# Mutating a minibinder against a phage protein

The target is Phage tail assembly chaperone-like domain-containing protein.

Target sequence: MANTLDEFRSERNAALQASDCLYLSDVQQKLELDEGSIATLDIYRQELRDATTGVTDDNASDAVLPKPVDPQIAAFLKIDIS

Starting binder sequence: MRRAEYYRSLEDIRREYPNDREIQRLVDRIDRLLDNASDPASAEFLDTLRDLIMELWDVVDEREQ

Structure prediction before any mutation:
Amino acid sequence: MANTLDEFRSERNAALQASDCLYLSDVQQKLELDEGSIATLDIYRQELRDATTGVTDDNASDAVLPKPVDPQIAAFLKIDIS
Amino acid sequence: MRRAEYYRSLEDIRREYPNDREIQRLVDRIDRLLDNASDPASAEFLDTLRDLIMELWDVVDEREQ
Repeated sequence: MANTLDEFRSERNAALQASDCLYLSDVQQKLELDEGSIATLDIYRQELRDATTGVTDDNASDAVLPKPVDPQIAAFLKIDIS
Repeated sequence: MRRAEYYRSLEDIRREYPNDREIQRLVDRIDRLLDNASDPASAEFLDTLRDLIMELWDVVDEREQ
């Protein structure tokens, strides 16, 4: 849980970094990712980049990072989307 | 993000940094991990893969600065 804007940005950046490997074709092939799942990766990462809009030190504890909608992406990142 | 969002391969990275020993070692380690993994759903494999690729991208980012 973030208490400041800087902490929230760090959590957002960590999520971007965790998803970076999914852009390597070698990884996509090994994990047998569907082309549809790969296409949603750009959408998820744009949501992450946009997530800091309106977040301040005063409201950072209420801010929530977006989650991927795709089950295959979420499973790889260990994000519960149930 | 220049490095991640170009949908490139490990071979592309090898060619872009042909004389960088640290990058070449990281790519070799990732290649071996991918070749040797019998269960790509295992937590051990996925954790190791994510760690190595994060390390690779950190080094690549340093070179591009």

All structures and binding outcomes here come from computational prediction, not measurement.

1. Q: What does Leu10 to Tyr in the binder do to affinity? A: It sharply reduces predicted affinity, so the starting design remains our reference, the best so far. Leu10, in the first helix, rests against the target's Leu24 and Asp26 and makes a backbone hydrogen bond to Asp26. The mutant has no reliable bound structure, perhaps because the larger ring does not fit there.

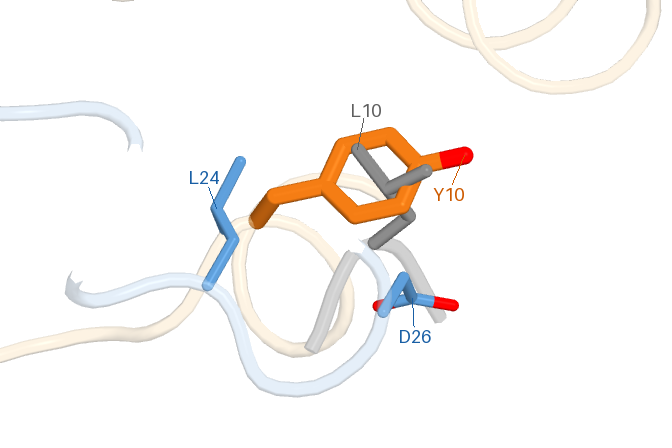
Leu10 to Tyr overlaid on the reference pose, with the old side chain in gray, the new in orange, and target Leu24 and Asp26 in blue. In every panel, a dashed line is a polar contact in that particular model; the description keeps to bonds found in a majority of the models.

2. Q: Do Arg8 to Leu, Ser9 to Ile, Ile13 to Val and Leu46 to Ile make a better or worse binder? A: A far worse one, by prediction. In the reference, Arg8 pairs its backbone with target Ser25, Ser9 and Ile13 graze target Leu24, and Leu46 leans on target Phe76. The mutant cannot be placed convincingly, and this comparison cannot single out a cause.

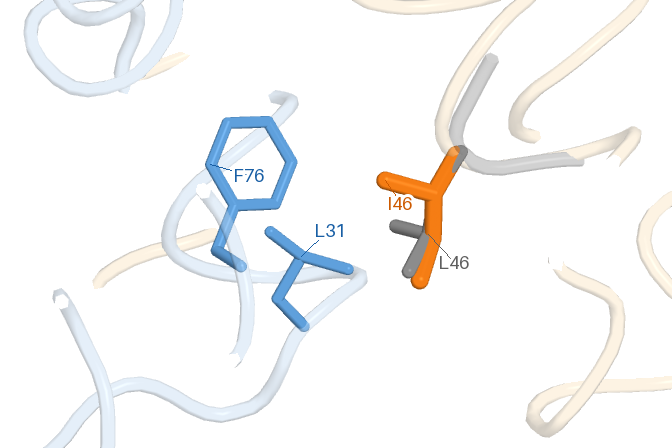
Leu46 to Ile overlaid on the reference pose, beside target Leu31 and Phe76.

3. Q: Does Tyr7 to Phe tend to improve or spoil binding? A: It improves predicted binding, and this mutant becomes the reference. Without its hydroxyl, this loop residue leaves target Tyr23 and only brushes target Leu24. The binder's Ala4 shifts from target Asp20 to Tyr23, while its Glu5 loses target Tyr23 and Arg45. Binder Phe45 and Leu46 gain contacts with target Lys30 and Ala75, respectively, so the benefit may come from this wider resettling.

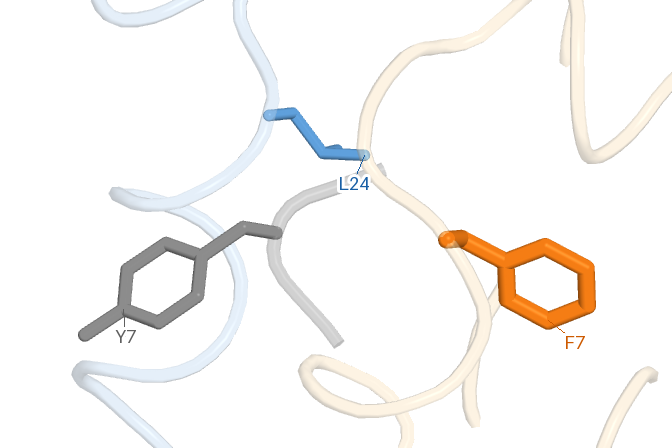
Tyr7 to Phe near target Leu24, with the old binder overlaid on the new pose.

4. Q: How does Glu44 to Arg affect recognition of the target? A: Predicted recognition looks essentially the same, and the reference stays. The charge reverses at a third-helix position where neither side chain keeps contact with the target. Binder Ala4 slips off target Tyr23 at no evident cost.

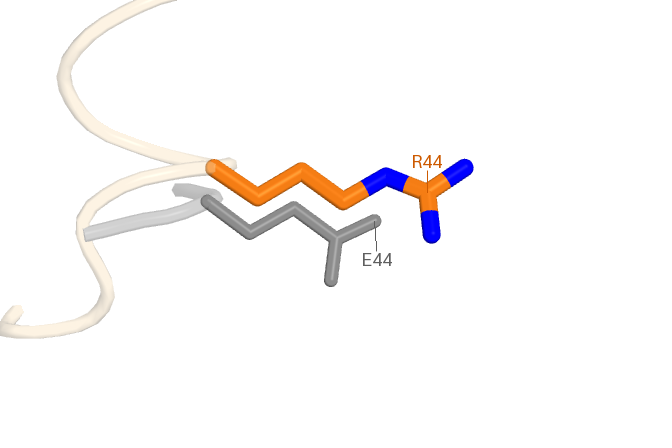
Glu44 to Arg, with no target residue close enough to draw.

5. Q: Does Asp47 to Glu push affinity up or down? A: Neither, the prediction suggests, so Asp47 stays. The longer acid loses the salt bridge from the third helix to target Lys78, while binder Ala4 picks up target Asp20. That bridge seems dispensable, as charge pairs exposed to water often are.

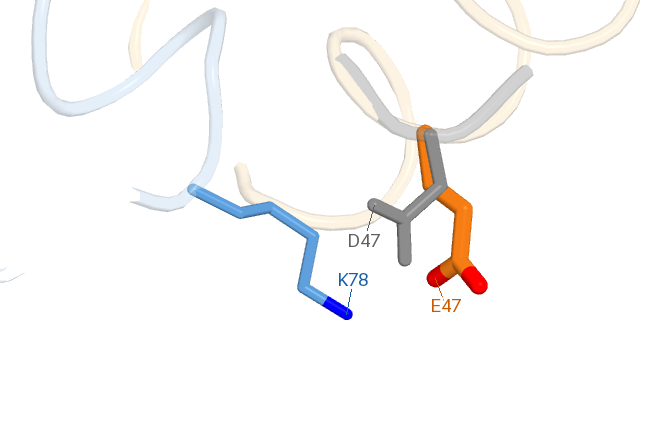
Asp47 to Glu beside target Lys78.

6. Q: What do Arg8 to Phe, Ile13 to Thr, Leu34 to His and Ala37 to Gly do to affinity? A: They greatly reduce modelled affinity and are dropped. In the reference, Arg8 makes backbone hydrogen bonds to target Ser25, and Leu34 and Ala37 make them to target Lys30. New side chains could disturb the shape supporting those bonds, but the mutant gives no dependable structure to check.

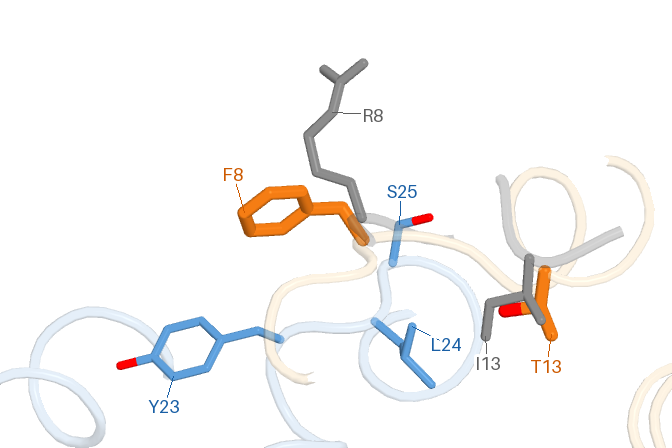
Arg8 to Phe and Ile13 to Thr near target Tyr23, Leu24 and Ser25.

7. Q: Does Glu16 to Ala make this a better or worse binder? A: Neither; predicted binding stays comparable, and Glu16 is kept. This first-helix position has no lasting target contact with either side chain. Binder Ala4 again gains target Asp20 without a clear benefit.

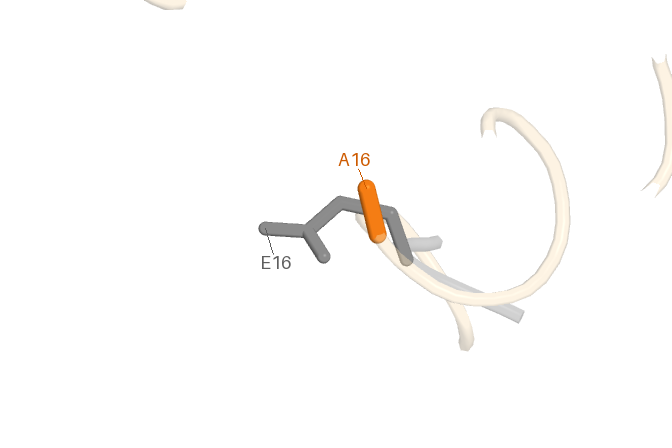
Glu16 to Ala, with no target residue within drawing range.

8. Q: Do Arg2 to Tyr, Arg8 to Ala, Ser9 to Ile and Arg50 to Val improve or spoil binding? A: They badly spoil predicted binding, and the reference stands. Replacing Arg2 and Arg50 might ease repulsion, since the former lies near target Arg45 and Arg49 and the latter near target Lys78. But Arg50 also lies against target Phe76, and the mutations at 8 and 9 alter the loop beside target Ser25. No convincing complex emerges.

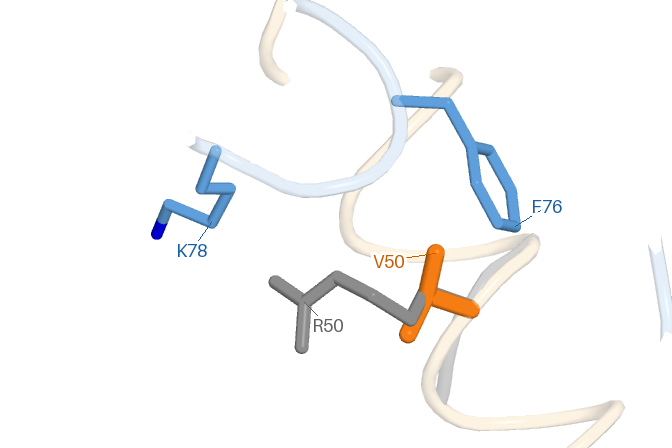
Arg50 to Val overlaid on the reference pose, beside target Phe76 and Lys78.

9. Q: How do Arg2 to Glu, Leu49 to Trp, Arg50 to Gln and Met54 to Leu affect recognition? A: Predicted recognition suffers severely, so none is kept. Leu49 and Arg50 both meet target Phe76 in the reference, whereas the mutant's placement is uncertain. Tryptophan may crowd that patch, though the other mutations could also be responsible.

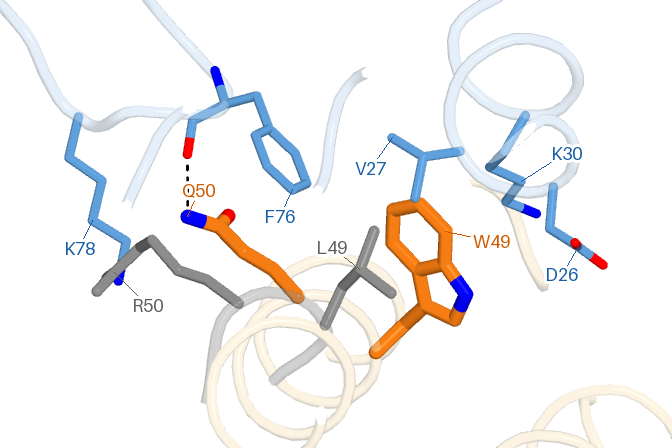
Leu49 to Trp and Arg50 to Gln with target Asp26, Val27, Lys30, Phe76 and Lys78.

10. Q: Do Phe7 to Leu, Leu10 to Val, Asp31 to Tyr and Ile53 to Leu push affinity up or down? A: Down, in the prediction, leaving the reference unchanged. Tyr31 removes a negative charge near target Asp26, and Leu53 reaches target Val27 and Phe76 as well as Cys21. However, binder Arg3 loses its salt bridge to target Asp20, and binder Ala4 and Leu34 leave target Tyr23 and Asp26. Attractive local changes need not add up to a gain.

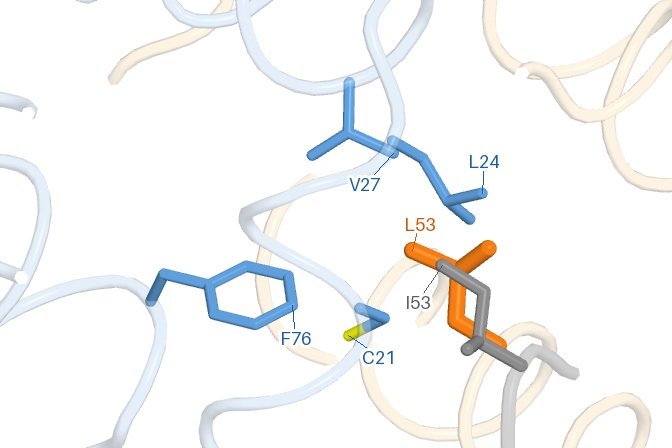
Ile53 to Leu among target Cys21, Leu24, Val27 and Phe76.

11. Q: What do Leu10 to Val, Leu34 to Phe, Leu49 to Gln and Arg50 to Ala do to affinity? A: They cut computed affinity steeply and are discarded. The original Leu10 and Leu34 sit against target Asp26, and Leu49 and Arg50 against target Phe76. Polar glutamine and small alanine would plausibly cover that ring poorly, but there is no trustworthy complex to inspect.

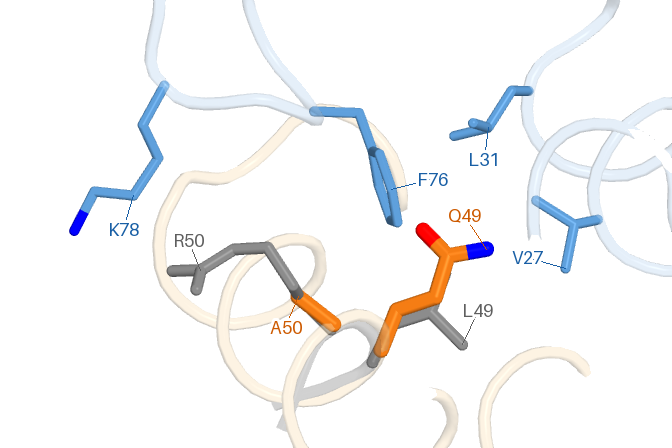
Arg50 to Ala and Leu49 to Gln overlaid on the reference pose, near target Val27, Leu31, Phe76 and Lys78.

12. Q: Does Leu10 to Val alone give a better or worse binder? A: A worse one, as modelled, so Leu10 stays. Valine keeps both the packing and the backbone hydrogen bond with target Asp26, so the contacts do not explain the loss. With larger tyrosine and shorter valine both faring worse, the site appears to prefer leucine's size and shape.

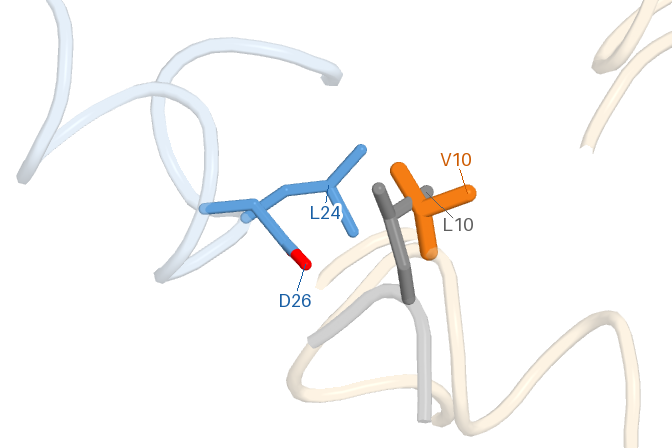
Leu10 to Val beside target Leu24 and Asp26.

13. Q: Does Leu46 to Ile alone improve or spoil binding? A: It seems to do neither in the prediction, and is not adopted. This third-helix residue keeps target Phe76 but releases Ala75, while binder Leu49 gains target Val27, among other shifts. Either hydrophobic side chain seems adequate, which points to the other mutations as the trouble in mutant 2.

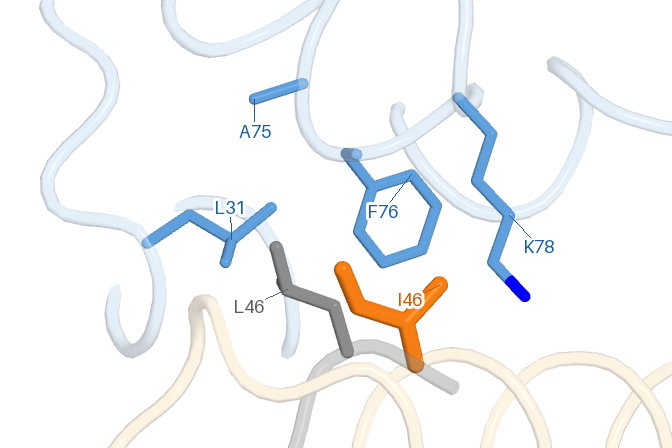
Leu46 to Ile with target Leu31, Ala75, Phe76 and Lys78.

14. Q: How does Ser9 to Ile alone affect recognition? A: Modelled recognition suffers greatly, and Ser9 stays. Serine only grazes target Leu24, Ser25 and Asp26, yet isoleucine leaves no credible bound arrangement. A bulky, branched side chain may distort the backbone between binder Arg8 and Leu10, both hydrogen bonded to the target. This mutation could be enough to account for mutants 2 and 8.

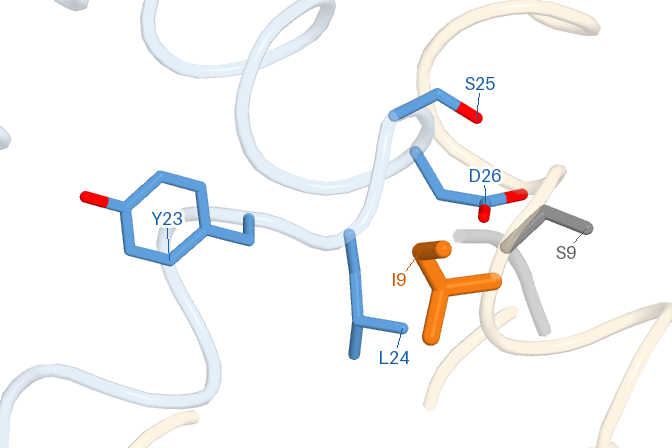
Ser9 to Ile overlaid on the reference pose, along target Tyr23, Leu24, Ser25 and Asp26.

15. Q: Does Arg3 to Tyr move affinity up or down? A: Predicted affinity goes down, so Arg3 is retained. In the opening loop, arginine forms a salt bridge with target Asp20, while neutral tyrosine hardly reaches that acid. Losing the charge pair is the likely cost.

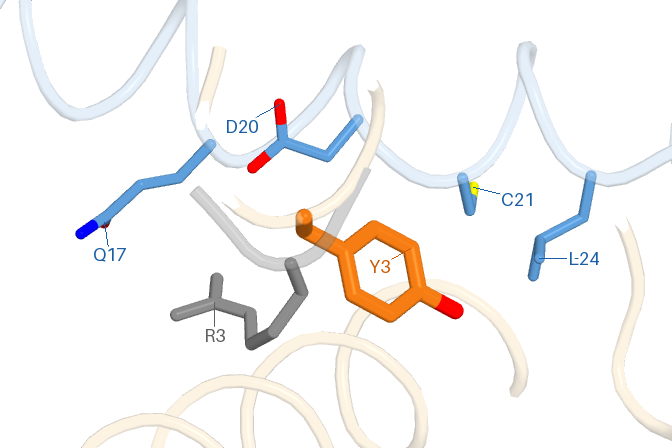
Arg3 to Tyr near target Gln17, Asp20, Cys21 and Leu24.

16. Q: What does Trp57 to Leu do to affinity? A: It raises predicted affinity greatly, giving a new reference. Tryptophan in the third helix lies on target Cys21 and Leu24; leucine lies on Asp20 and Cys21. Binder Met54 now packs against target Cys21 and binder Asp47 against target Lys78, though binder Leu34 leaves target Asp26. The smaller side chain may let the helix seat more snugly.

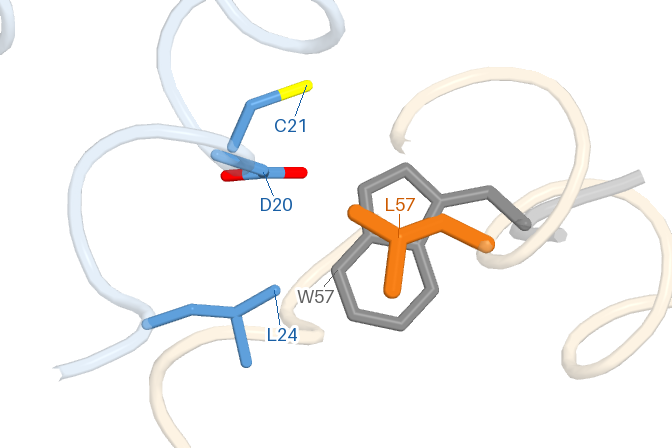
Trp57 to Leu beside target Asp20, Cys21 and Leu24.

17. Q: Do Phe7 to Met, Arg8 to Met, Leu10 to Tyr and Leu34 to Tyr make a better or worse binder? A: A much worse one is predicted, and the reference holds. Leu10 and Leu34 engage target Asp26 and Lys30, respectively, but the mutant finds no clear docking position. Tyr10 was already damaging alone in the starting design, making it a likely contributor.

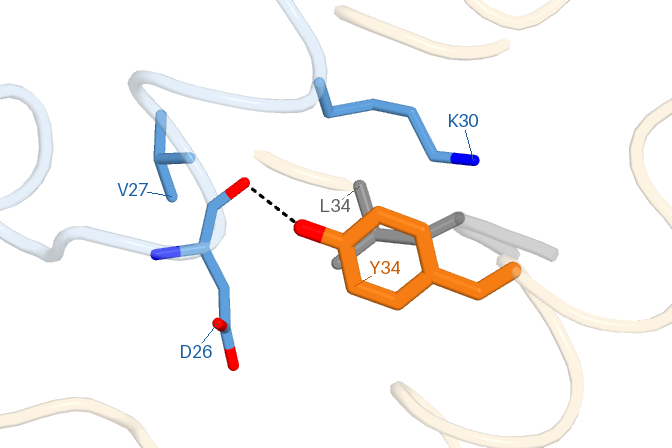
Leu34 to Tyr near target Asp26, Val27 and Lys30.

18. Q: Does Asn36 to Glu tend to improve or spoil binding? A: Apparently neither, as computed, so Asn36 remains. Neither the amide nor the acid holds a target contact from this second-helix position, which probably explains why the added charge matters little.

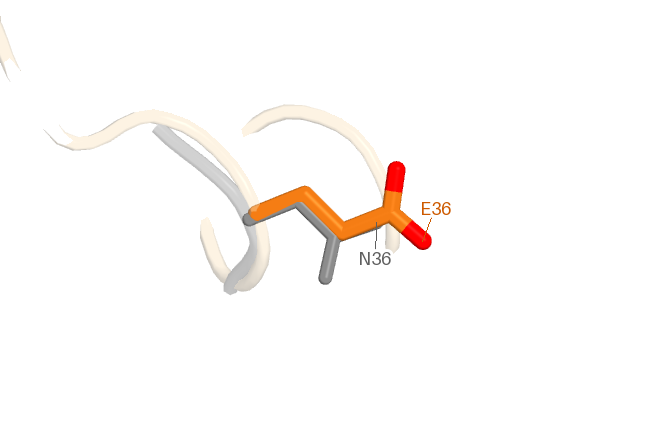
Asn36 to Glu, with no target residue near enough to show.

19. Q: How do Ala4 to Arg, Phe7 to Tyr, Asp51 to Asn and Val60 to Ile affect recognition? A: Predicted recognition improves, and all four are kept. Position 4 lets go of target Tyr23 as the restored Tyr7 takes up that contact. Positions 51 and 60 in the third helix have no persistent target contact before or after. No single mutation can be credited, but since Phe7 was favored earlier, the preferred ring may depend on its neighbors.

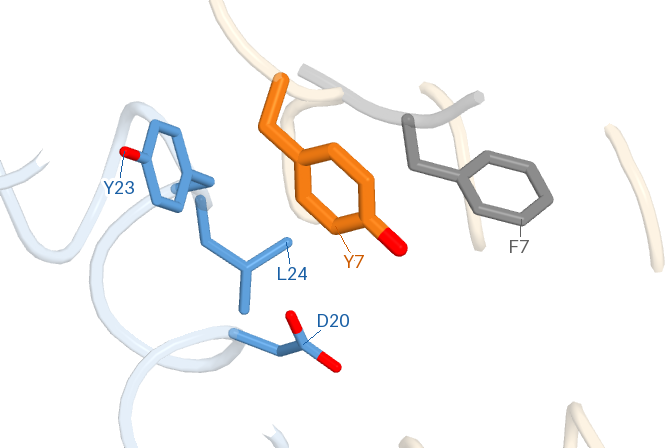
Phe7 to Tyr near target Asp20, Tyr23 and Leu24, with the old binder overlaid on the new pose.

Mutant 19 is the best design overall and is predicted to bind far better than the start. Its net mutations are Ala4 to Arg, Asp51 to Asn, Trp57 to Leu and Val60 to Ile.

Final binder sequence: MRRREYYRSLEDIRREYPNDREIQRLVDRIDRLLDNASDPASAEFLDTLRNLIMELLDVIDEREQ

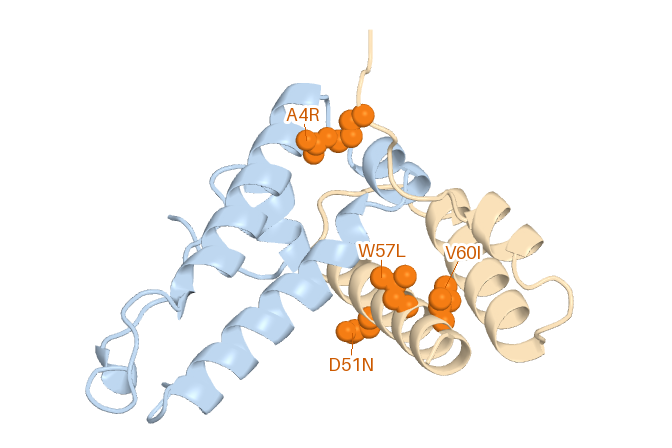
The final complex, with the target in pale blue, the binder in pale orange and side chains that differ from the start as orange spheres.

So what does this target want? The predictions favor a binder whose backbone follows target Ser25 and Asp26, hydrogen bonding through binder positions 8 and 10. They favor an aromatic ring at 7, small serine at 9 and leucine at 10. Arg8 was only changed alongside other residues, so its side chain's importance is unresolved. Binder Leu34, Ala37, Pro40 and Phe45 surround target Lys30 with nonpolar packing and backbone hydrogen bonds.

Along the third helix, the predictions favor medium-sized hydrophobic side chains. Leucine or isoleucine at 46 joins Leu49 and Arg50 against target Phe76, while binder Ile53, Met54 and Leu57 cover target Cys21 and binder Asp58 hydrogen bonds to target Gln17. Leucine in place of tryptophan at 57 gives the largest predicted gain.

The binder substitutions to avoid, on these predictions, are isoleucine at 9, tyrosine or valine at 10, and tyrosine in place of Arg3. Changing several interface residues together is also risky, while single charge changes at 16, 36 and 44, which lack steady target contacts, make little computed difference.